Scientist: How does the starting minibinder sit on its target, the mannose-specific EIIAB component of a Pasteurellaceae PTS system?

The target sequence, possibly a single domain, is: MTTLIVSGHGHFATGLQSALEQIIGQYPKVAFFDFDDKQTTPEQLRQNIEQYLKTEQESAVLFCCDILGGTPFRQCAMIAQQFERAEVIVGTNLQMLIETIMAKDELEFFELVTQALTSANQGITTLSAQQKAKRTARAEDDGI

The starting design is: ETIVQKIYKEIGKKLDKVKKAKDAILEAAKGDPKADEIKAETNRKFAEEVEKIFQGARQALKNN

In silico complex, binder last:
């Protein structure tokens, strides 16, 4: 079973939590940690996440962070070294979280990481791209 | 309940069925000489099914 940790600057984690819970509700073994540099040191962020993970005796942890190289990423990377199966994803978006949370008990850990990256990239698109794909699909259906 | 919530509720039902089918196959494979091979193939097959379920959800969102 995989535990999922979301962390980012400001209200990145709790902001996504709010949107996520409105859409799919709450899931077990998912936790959210904001890094507000006026409230929390990097060390305190890491310790808070480690404290949560002490009660989760899982061998797999997926960290979902906002930006590569930021404090949440660096602290989660340090924690990840303590686990046999761990990964840190950056560039987290709402589409990624929804699909990954819903699938985390259905997929083996490394397949879950692959799904998360797929889900994230599928959530990055434009109105024009969607309109073009819709017209192409209709033309193929009409191509008798 | 909104259209988005309804779509994801249906996806949840499909994922539960996938989990049950996968667990049944893995349970039946216990003690089989090929259990490790069956587990690896089963995990890959059901990962493909999960992505298909999400493709359906994304299409349903586009259509509404």
């Amino acid at each position: 079973m995989t535990t999922l940790i979301v962390s980012g600057h400001g209200h990145f984690a709790t902001g996504l939590q709010s949107a996520l819970e409105q859409i799919i509700g709450q899931y077990p073994k998912v936790a959210f940690f904001d890094f507000d540099d006026k409230q929390t040191t990097p060390e305190q962020l890491r310790q808070n996440i480690e404290q949560y993970l002490k009660t989760e005796q899982e061998s797999a942890v997926l960290f979902c962070c906002d930006i590569l190289g930021g404090t949440p990423f660096r602290q989660c990377a340090m924690i990840a070294q303590q686990f046999e199966r761990a990964e840190v994803i950056v560039g987290t978006n709402l589409q990624m979280l929804i699909e990954t949370i819903m699938a985390k008990d259905e997929l083996e850990f490394f397949e879950l990481v692959t799904q998360a990256l797929t889900s994230a990239n599928q959530g990055i698109t434009t109105l024009s791209a969607q309109q073009k794909a819709k017209r192409t699909a209709r033309a193929e259906d009409d191509g008798i | 309940e909104t259209i988005v919530q309804k779509i994801y509720k249906e996806i949840g039902k499909k994922l539960d069925k996938v989990k049950k089918a996968k667990d049944a196959i893995l349970e039946a494979a216990k003690g089989d000489p090929k259990a490790d091979e069956i587990k690896a193939e089963t995990n890959r097959k059901f990962a493909e099914e999960v992505e298909k379920i999400f493709q359906g959800a994304r299409q349903a969102l586009k259509n509404n």

Colleague: All structures and binding effects here are computed, not measured. The binder lays two helices against a mostly helical surface. On the first, Q5 and Y8 meet the target around I23, while Y8, I11 and L15 touch target M102, and K19 and K22 reach target E106. The second, from N43 to K62, runs past target E108, E111, Q115, E99 and Q130.

Scientist: What does N43E do in the binder?

Colleague: Predicted affinity falls. N43, on helix 2, rests against target loop residue E108, whereas the glutamate cannot be placed reliably. Repulsion between the two acids is a plausible cause. The start remains the parent sequence, which changes only when a step ranks higher.

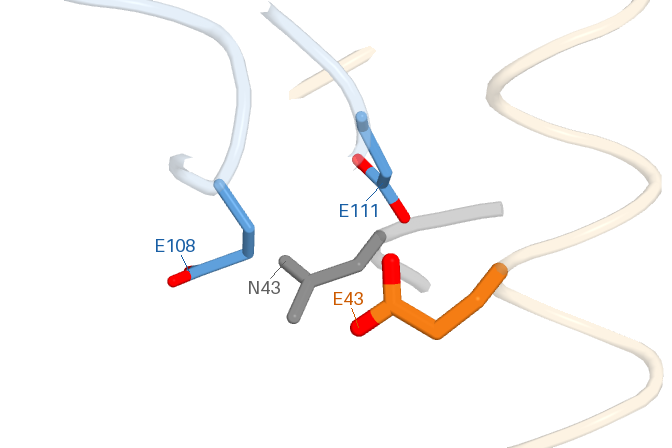
N43E near target E108 and E111, with the old side chain gray, the new one orange and target residues blue. These views use one predicted model apiece and draw its polar contacts as dashes; only those that persist from model to model count as bonds in the text.

Scientist: And K62F?

Colleague: It is predicted to boost binding greatly. The lysine, at the end of helix 2, touches and hydrogen-bonds to target Q130. Phenylalanine gives up that bond but lies against target L127, Q130 and K134, probably covering the leucine and the carbon stretches of its polar neighbors. K62F enters the parent sequence.

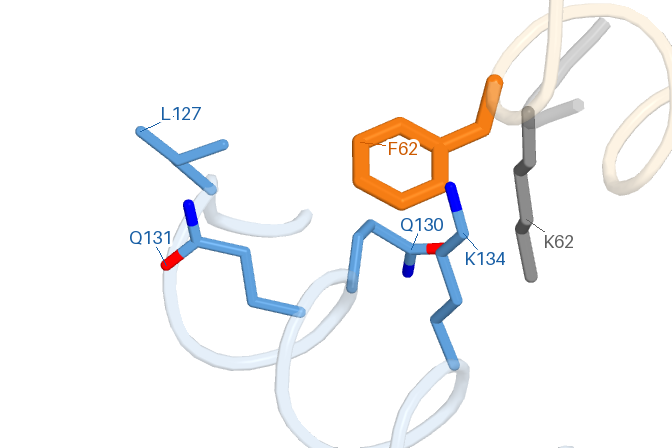
K62F with target L127, Q130, Q131 and K134.

Scientist: How does L15K fare?

Colleague: It scores below the parent sequence. Lysine keeps this helix 1 position's contacts with target M102 and E106 and adds a salt bridge to E106. That pairing may not repay the cost of putting a charge beside the nonpolar methionine.

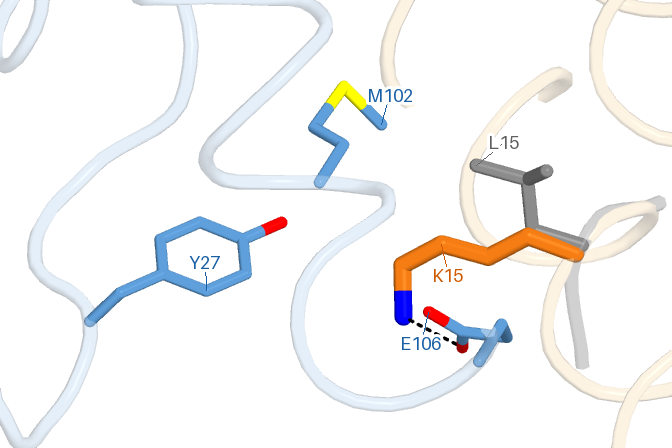
L15K with target Y27, M102 and E106.

Scientist: What about E1M/Q5R?

Colleague: The pair ranks about level and is not kept. Neither residue at position 1 has a lasting target contact. R5, like Q5, hydrogen-bonds to the backbone of target Q22 and touches I23, and it adds packing against Q22.

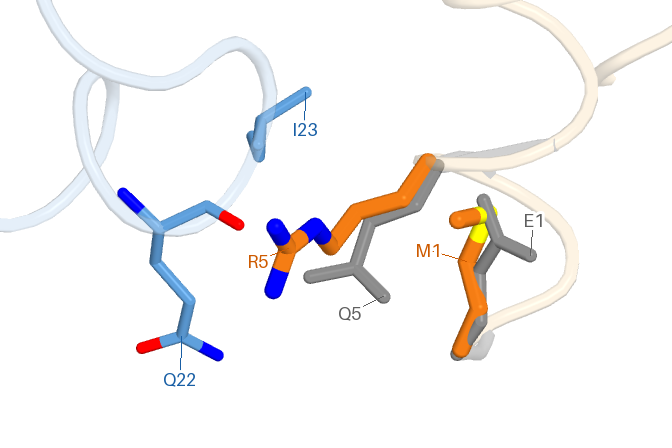
E1M/Q5R with target Q22 and I23.

Scientist: What happens with R58L?

Colleague: Predicted affinity falls sharply. From helix 2, R58 forms a salt bridge with target E99 and leans on Q122. Leucine, short and uncharged, only grazes target Q95 and Q122, and binder E51 loses its hydrogen bond to target Q115. Binder Y8 gains a bond to E99, apparently too little to compensate.

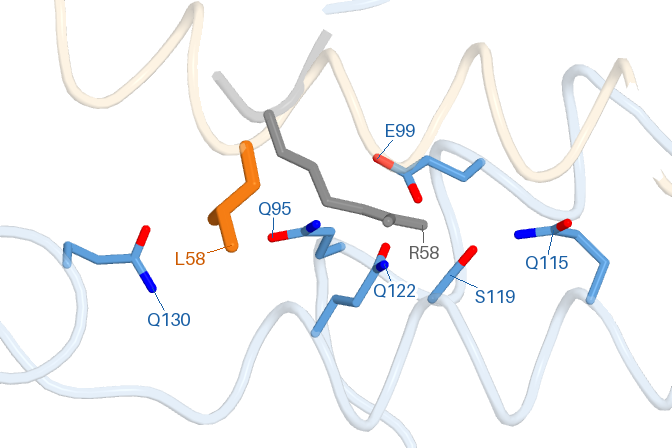
R58L with target residues including Q95, E99 and Q122.

Scientist: And I11A?

Colleague: This replacement ranks higher and joins the parent sequence. Isoleucine packs against target M102, which alanine hardly reaches. Nearby, binder Y8 gains hydrogen bonds to target Q95 and E99 while leaving I24. A smaller side chain may let helix 1 settle in a way that suits the tyrosine.

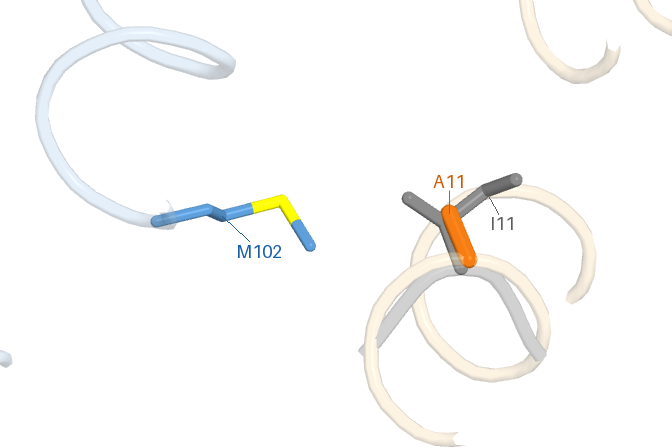
I11A beside target M102.

Scientist: How does F54T compare?

Colleague: It scores far below the parent sequence. F54, on helix 2, spreads across target E99, M102, A103 and Q115. Threonine retains E99 and Q115 and hydrogen-bonds to the latter, but probably fills too little of the ring's space. Binder F46 also loses contact with target E106 and L107.

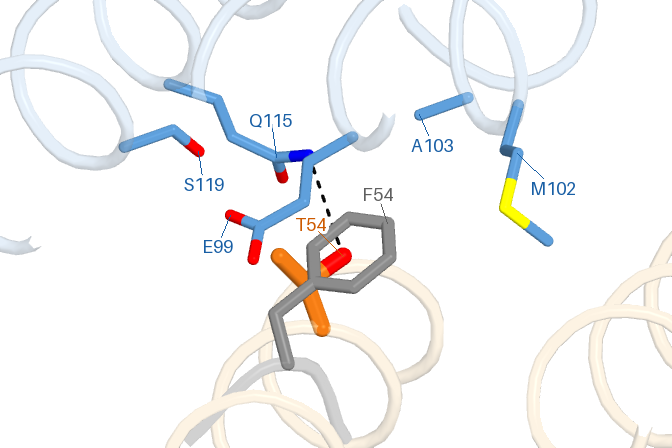
F54T with target E99, M102, A103, Q115 and S119.

Scientist: What does K22R do?

Colleague: Predicted affinity is essentially unchanged, so lysine stays. Both side chains reach from helix 1 to hydrogen-bond with the backbone of target E106. Arginine adds a salt bridge to that residue, with no evident benefit.

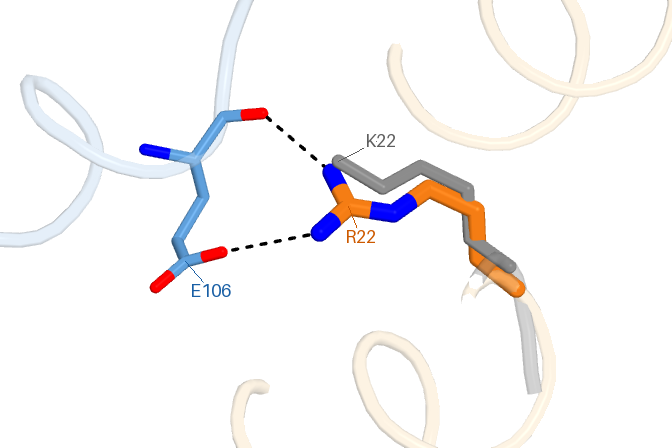
K22R beside target E106.

Scientist: And F54Y?

Colleague: It ranks about the same, and phenylalanine stays. Tyrosine still lies against target E99 and Q115, trading the M102 and A103 contacts for a hydrogen bond to the E99 backbone. This suggests that a large aromatic ring matters more than the exact set of neighbors.

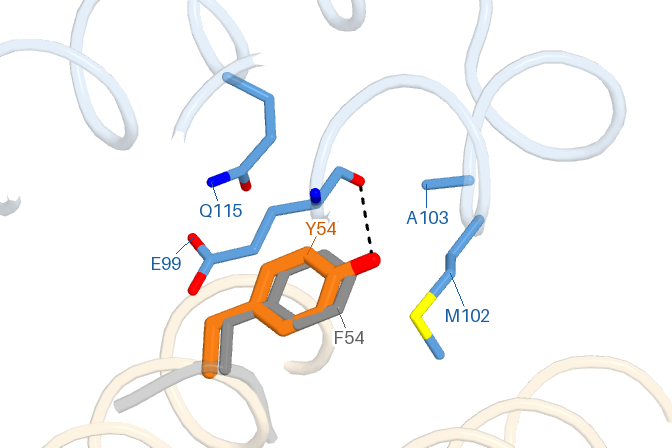
F54Y with target E99, M102, A103 and Q115.

Scientist: What comes of E51D?

Colleague: The step is computed to be unfavorable. E51, on helix 2, hydrogen-bonds to target Q115, whereas aspartate merely brushes Q115 and T118. The charge is the same, so the likely problem is a side chain one carbon too short.

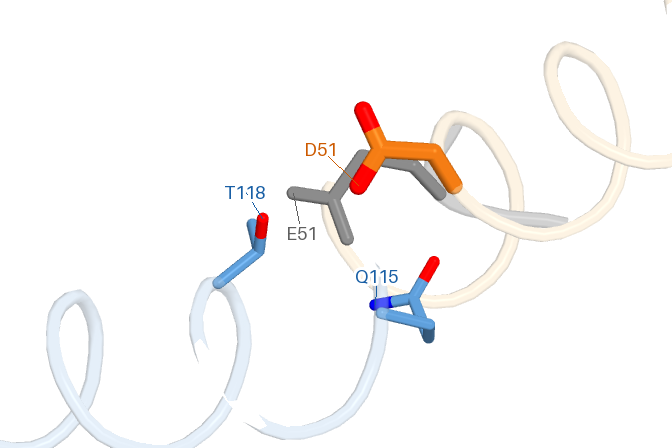
E51D with target Q115 and T118.

Scientist: How about Y8R?

Colleague: It is predicted to diminish binding. Y8 nestles against target I23, I98, E99 and M102 and hydrogen-bonds to Q95 and E99. Arginine makes a salt bridge with E99 but loses M102 and the bond to Q95. This partly nonpolar patch seems to prefer a ring with a polar tip.

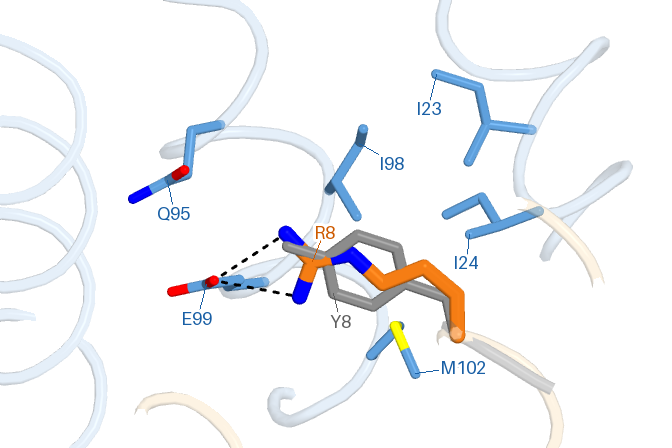
Y8R with target I23, I24, Q95, I98, E99 and M102.

Scientist: And F54S?

Colleague: It ranks far lower. Serine scarcely reaches target E99 and Q115, where the ring lay, and binder Y8 loses its hold on E99 too. As with threonine, a small polar side chain appears unable to stand in for aromatic bulk.

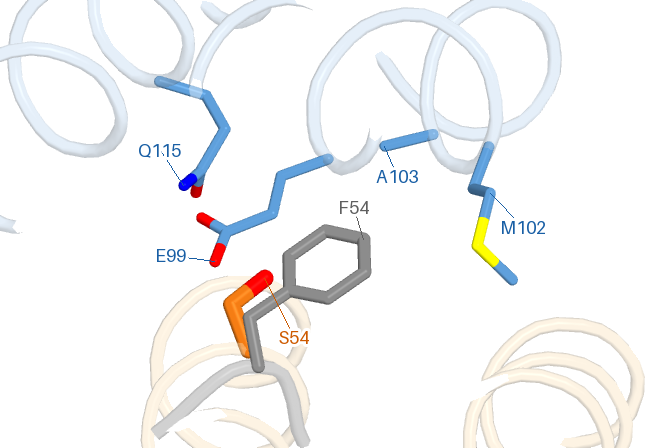
F54S with target E99, M102, A103 and Q115.

Scientist: What is the effect of A47R?

Colleague: Predicted affinity falls. Alanine, on helix 2, touches only target E111. Arginine forms a salt bridge with it, hydrogen-bonds to target Q115 and reaches L107 and T114. These added contacts do not explain the decline.

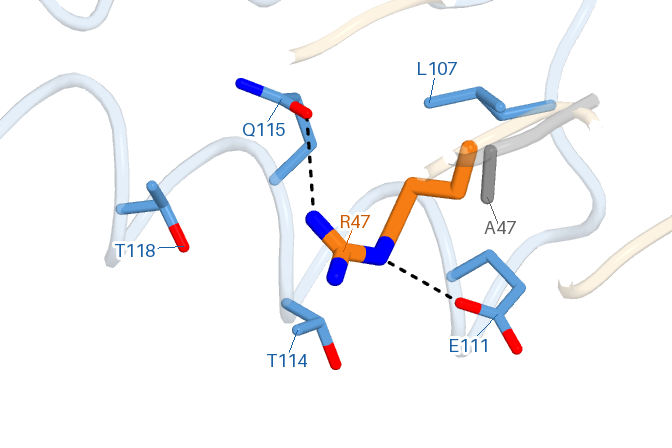
A47R with target L107, E111, T114, Q115 and T118.

Scientist: How does R58Y/F62E do?

Colleague: The pair scores below the parent sequence. Y58 stays against target Q122 and hydrogen-bonds to Q130, but the salt bridge to E99 is gone. E62 makes hydrogen bonds with target Q130 and, through its own backbone, K134, yet loses the ring's packing against L127, Q131 and K134. Either replacement, or both, could be responsible.

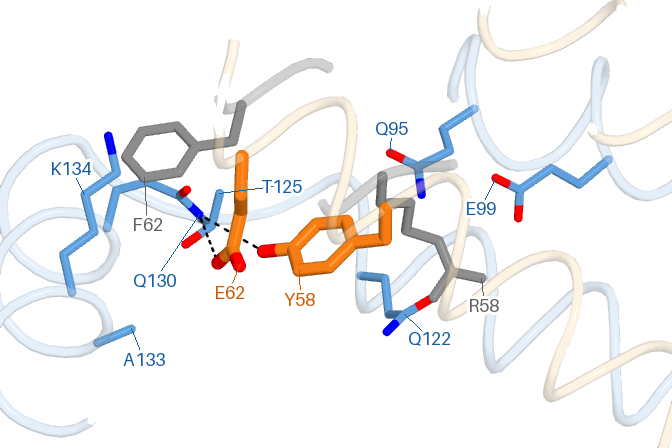
R58Y/F62E with target residues including E99, Q122, Q130 and K134.

Scientist: And R58Q?

Colleague: It is computed to be unfavorable. Glutamine still touches target Q122 and bonds to its backbone, but being neutral it cannot form the salt bridge with E99. The bonds from binder Y8 to target Q95 and from binder E51 to target Q115 also disappear, which may contribute.

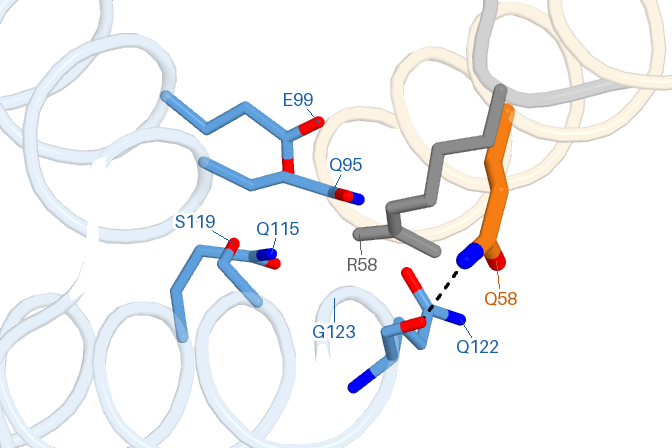
R58Q with target residues including E99, Q115 and Q122.

Scientist: What about L15I/F46V?

Colleague: Predicted affinity rises, and both enter the parent sequence. I15 rests on target M102 as leucine does, while V46, on helix 2, only skims target E106 and L107, where phenylalanine packs. The contacts offer no clear reason for the gain, and neither replacement can be credited alone.

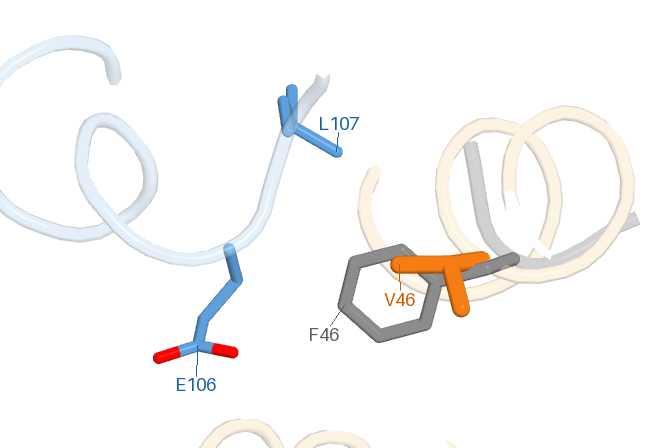
F46V with target E106 and L107.

Scientist: How does Y8L fare?

Colleague: It ranks lower. Leucine keeps only target I98, losing I23, M102 and the hydrogen bonds to Q95 and E99, and binder V4 also parts from I23. Nonpolar character alone seems insufficient without tyrosine's reach and hydroxyl.

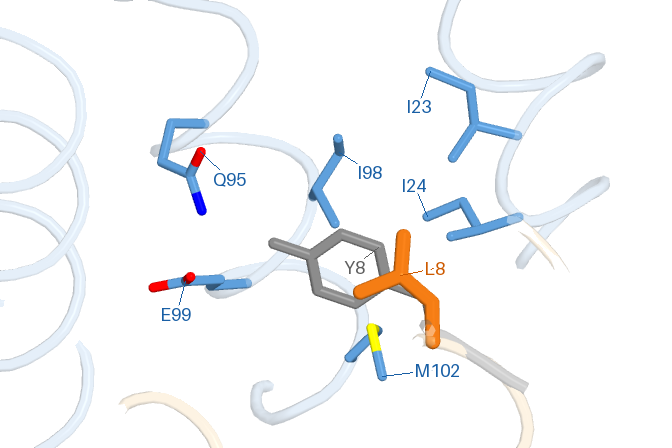
Y8L with target I23, I24, Q95, I98, E99 and M102.

Scientist: And R58K?

Colleague: This step is predicted to diminish binding. Lysine preserves the salt bridge to target E99 and hydrogen-bonds to Q122, but binder E51 again loses its bond to target Q115. Charge is apparently only part of the need, and arginine's longer reach and broad, flat tip may better preserve the local arrangement.

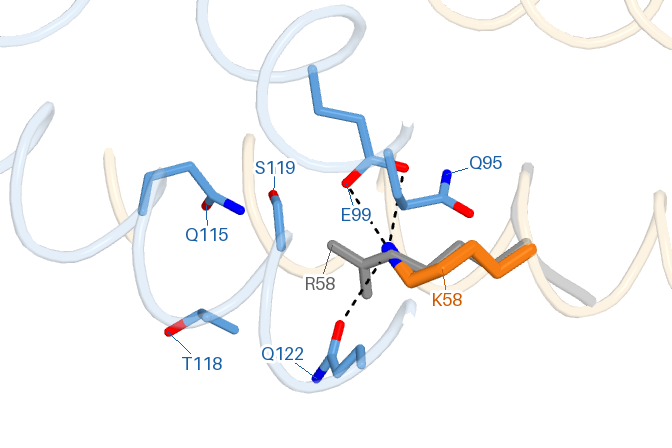
R58K with target residues including Q95, E99, Q115 and Q122.

Scientist: What does A47L do?

Colleague: It scores below the parent sequence. Leucine keeps alanine's contact with target E111 and adds L107. Since arginine also adds contacts here and ranks lower, bulk itself may disturb how helix 2 sits.

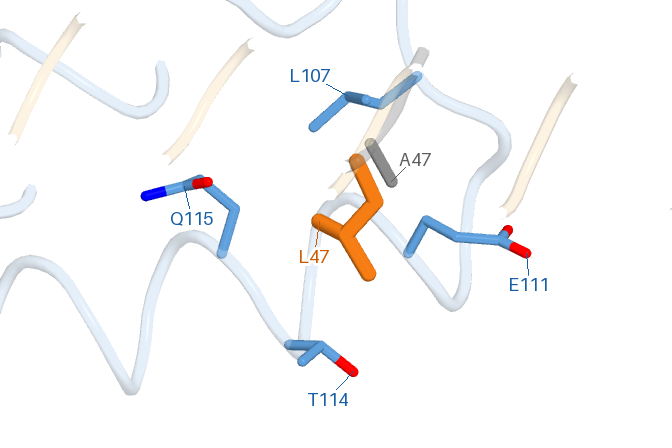
A47L with target L107, E111, T114 and Q115.

Scientist: Which design ranks highest overall?

Colleague: The one carrying I11A/L15I/F46V/K62F. It scores far above the start, and its interface is predicted with confidence.

Its sequence is: ETIVQKIYKEAGKKIDKVKKAKDAILEAAKGDPKADEIKAETNRKVAEEVEKIFQGARQALFNN

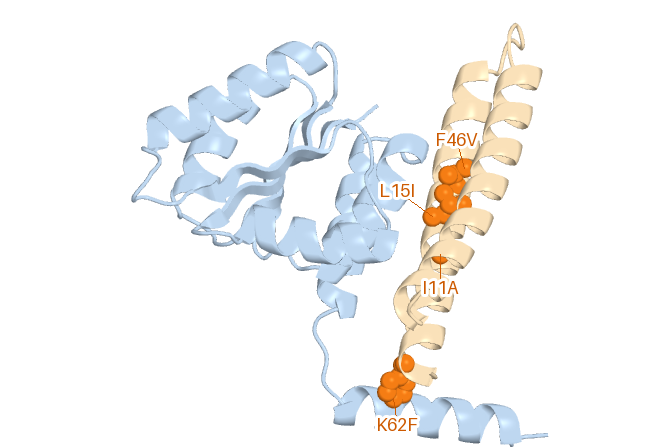
The whole final complex, with the target pale blue, the binder pale orange and side chains that differ from the start as orange spheres.

Scientist: So what does this target want from a binder?

Colleague: The predictions favor three binder side chains gathered around target E99. Tyrosine at 8 packs against target I23, I98 and M102 while bonding to Q95 and E99. An aromatic ring at 54, phenylalanine or tyrosine, spans target E99 and Q115. Arginine at 58 pairs with E99 and rests on target Q122. Beyond these, they favor phenylalanine at 62 against the target helix bearing Q130 and K134, and glutamate at 51, long enough to reach target Q115.

Around that core, alanine is preferred at binder positions 11 and 47, and a nonpolar residue at 15, with I15 and V46 supported only as a pair. Position 22 accepts lysine or arginine. The predictions weigh most heavily against small polar residues at 54 and leucine at 58. They also discourage glutamate at 43, bulk at 47, and positive charges at 8, 15 or 47, where each new salt bridge comes with lower predicted affinity.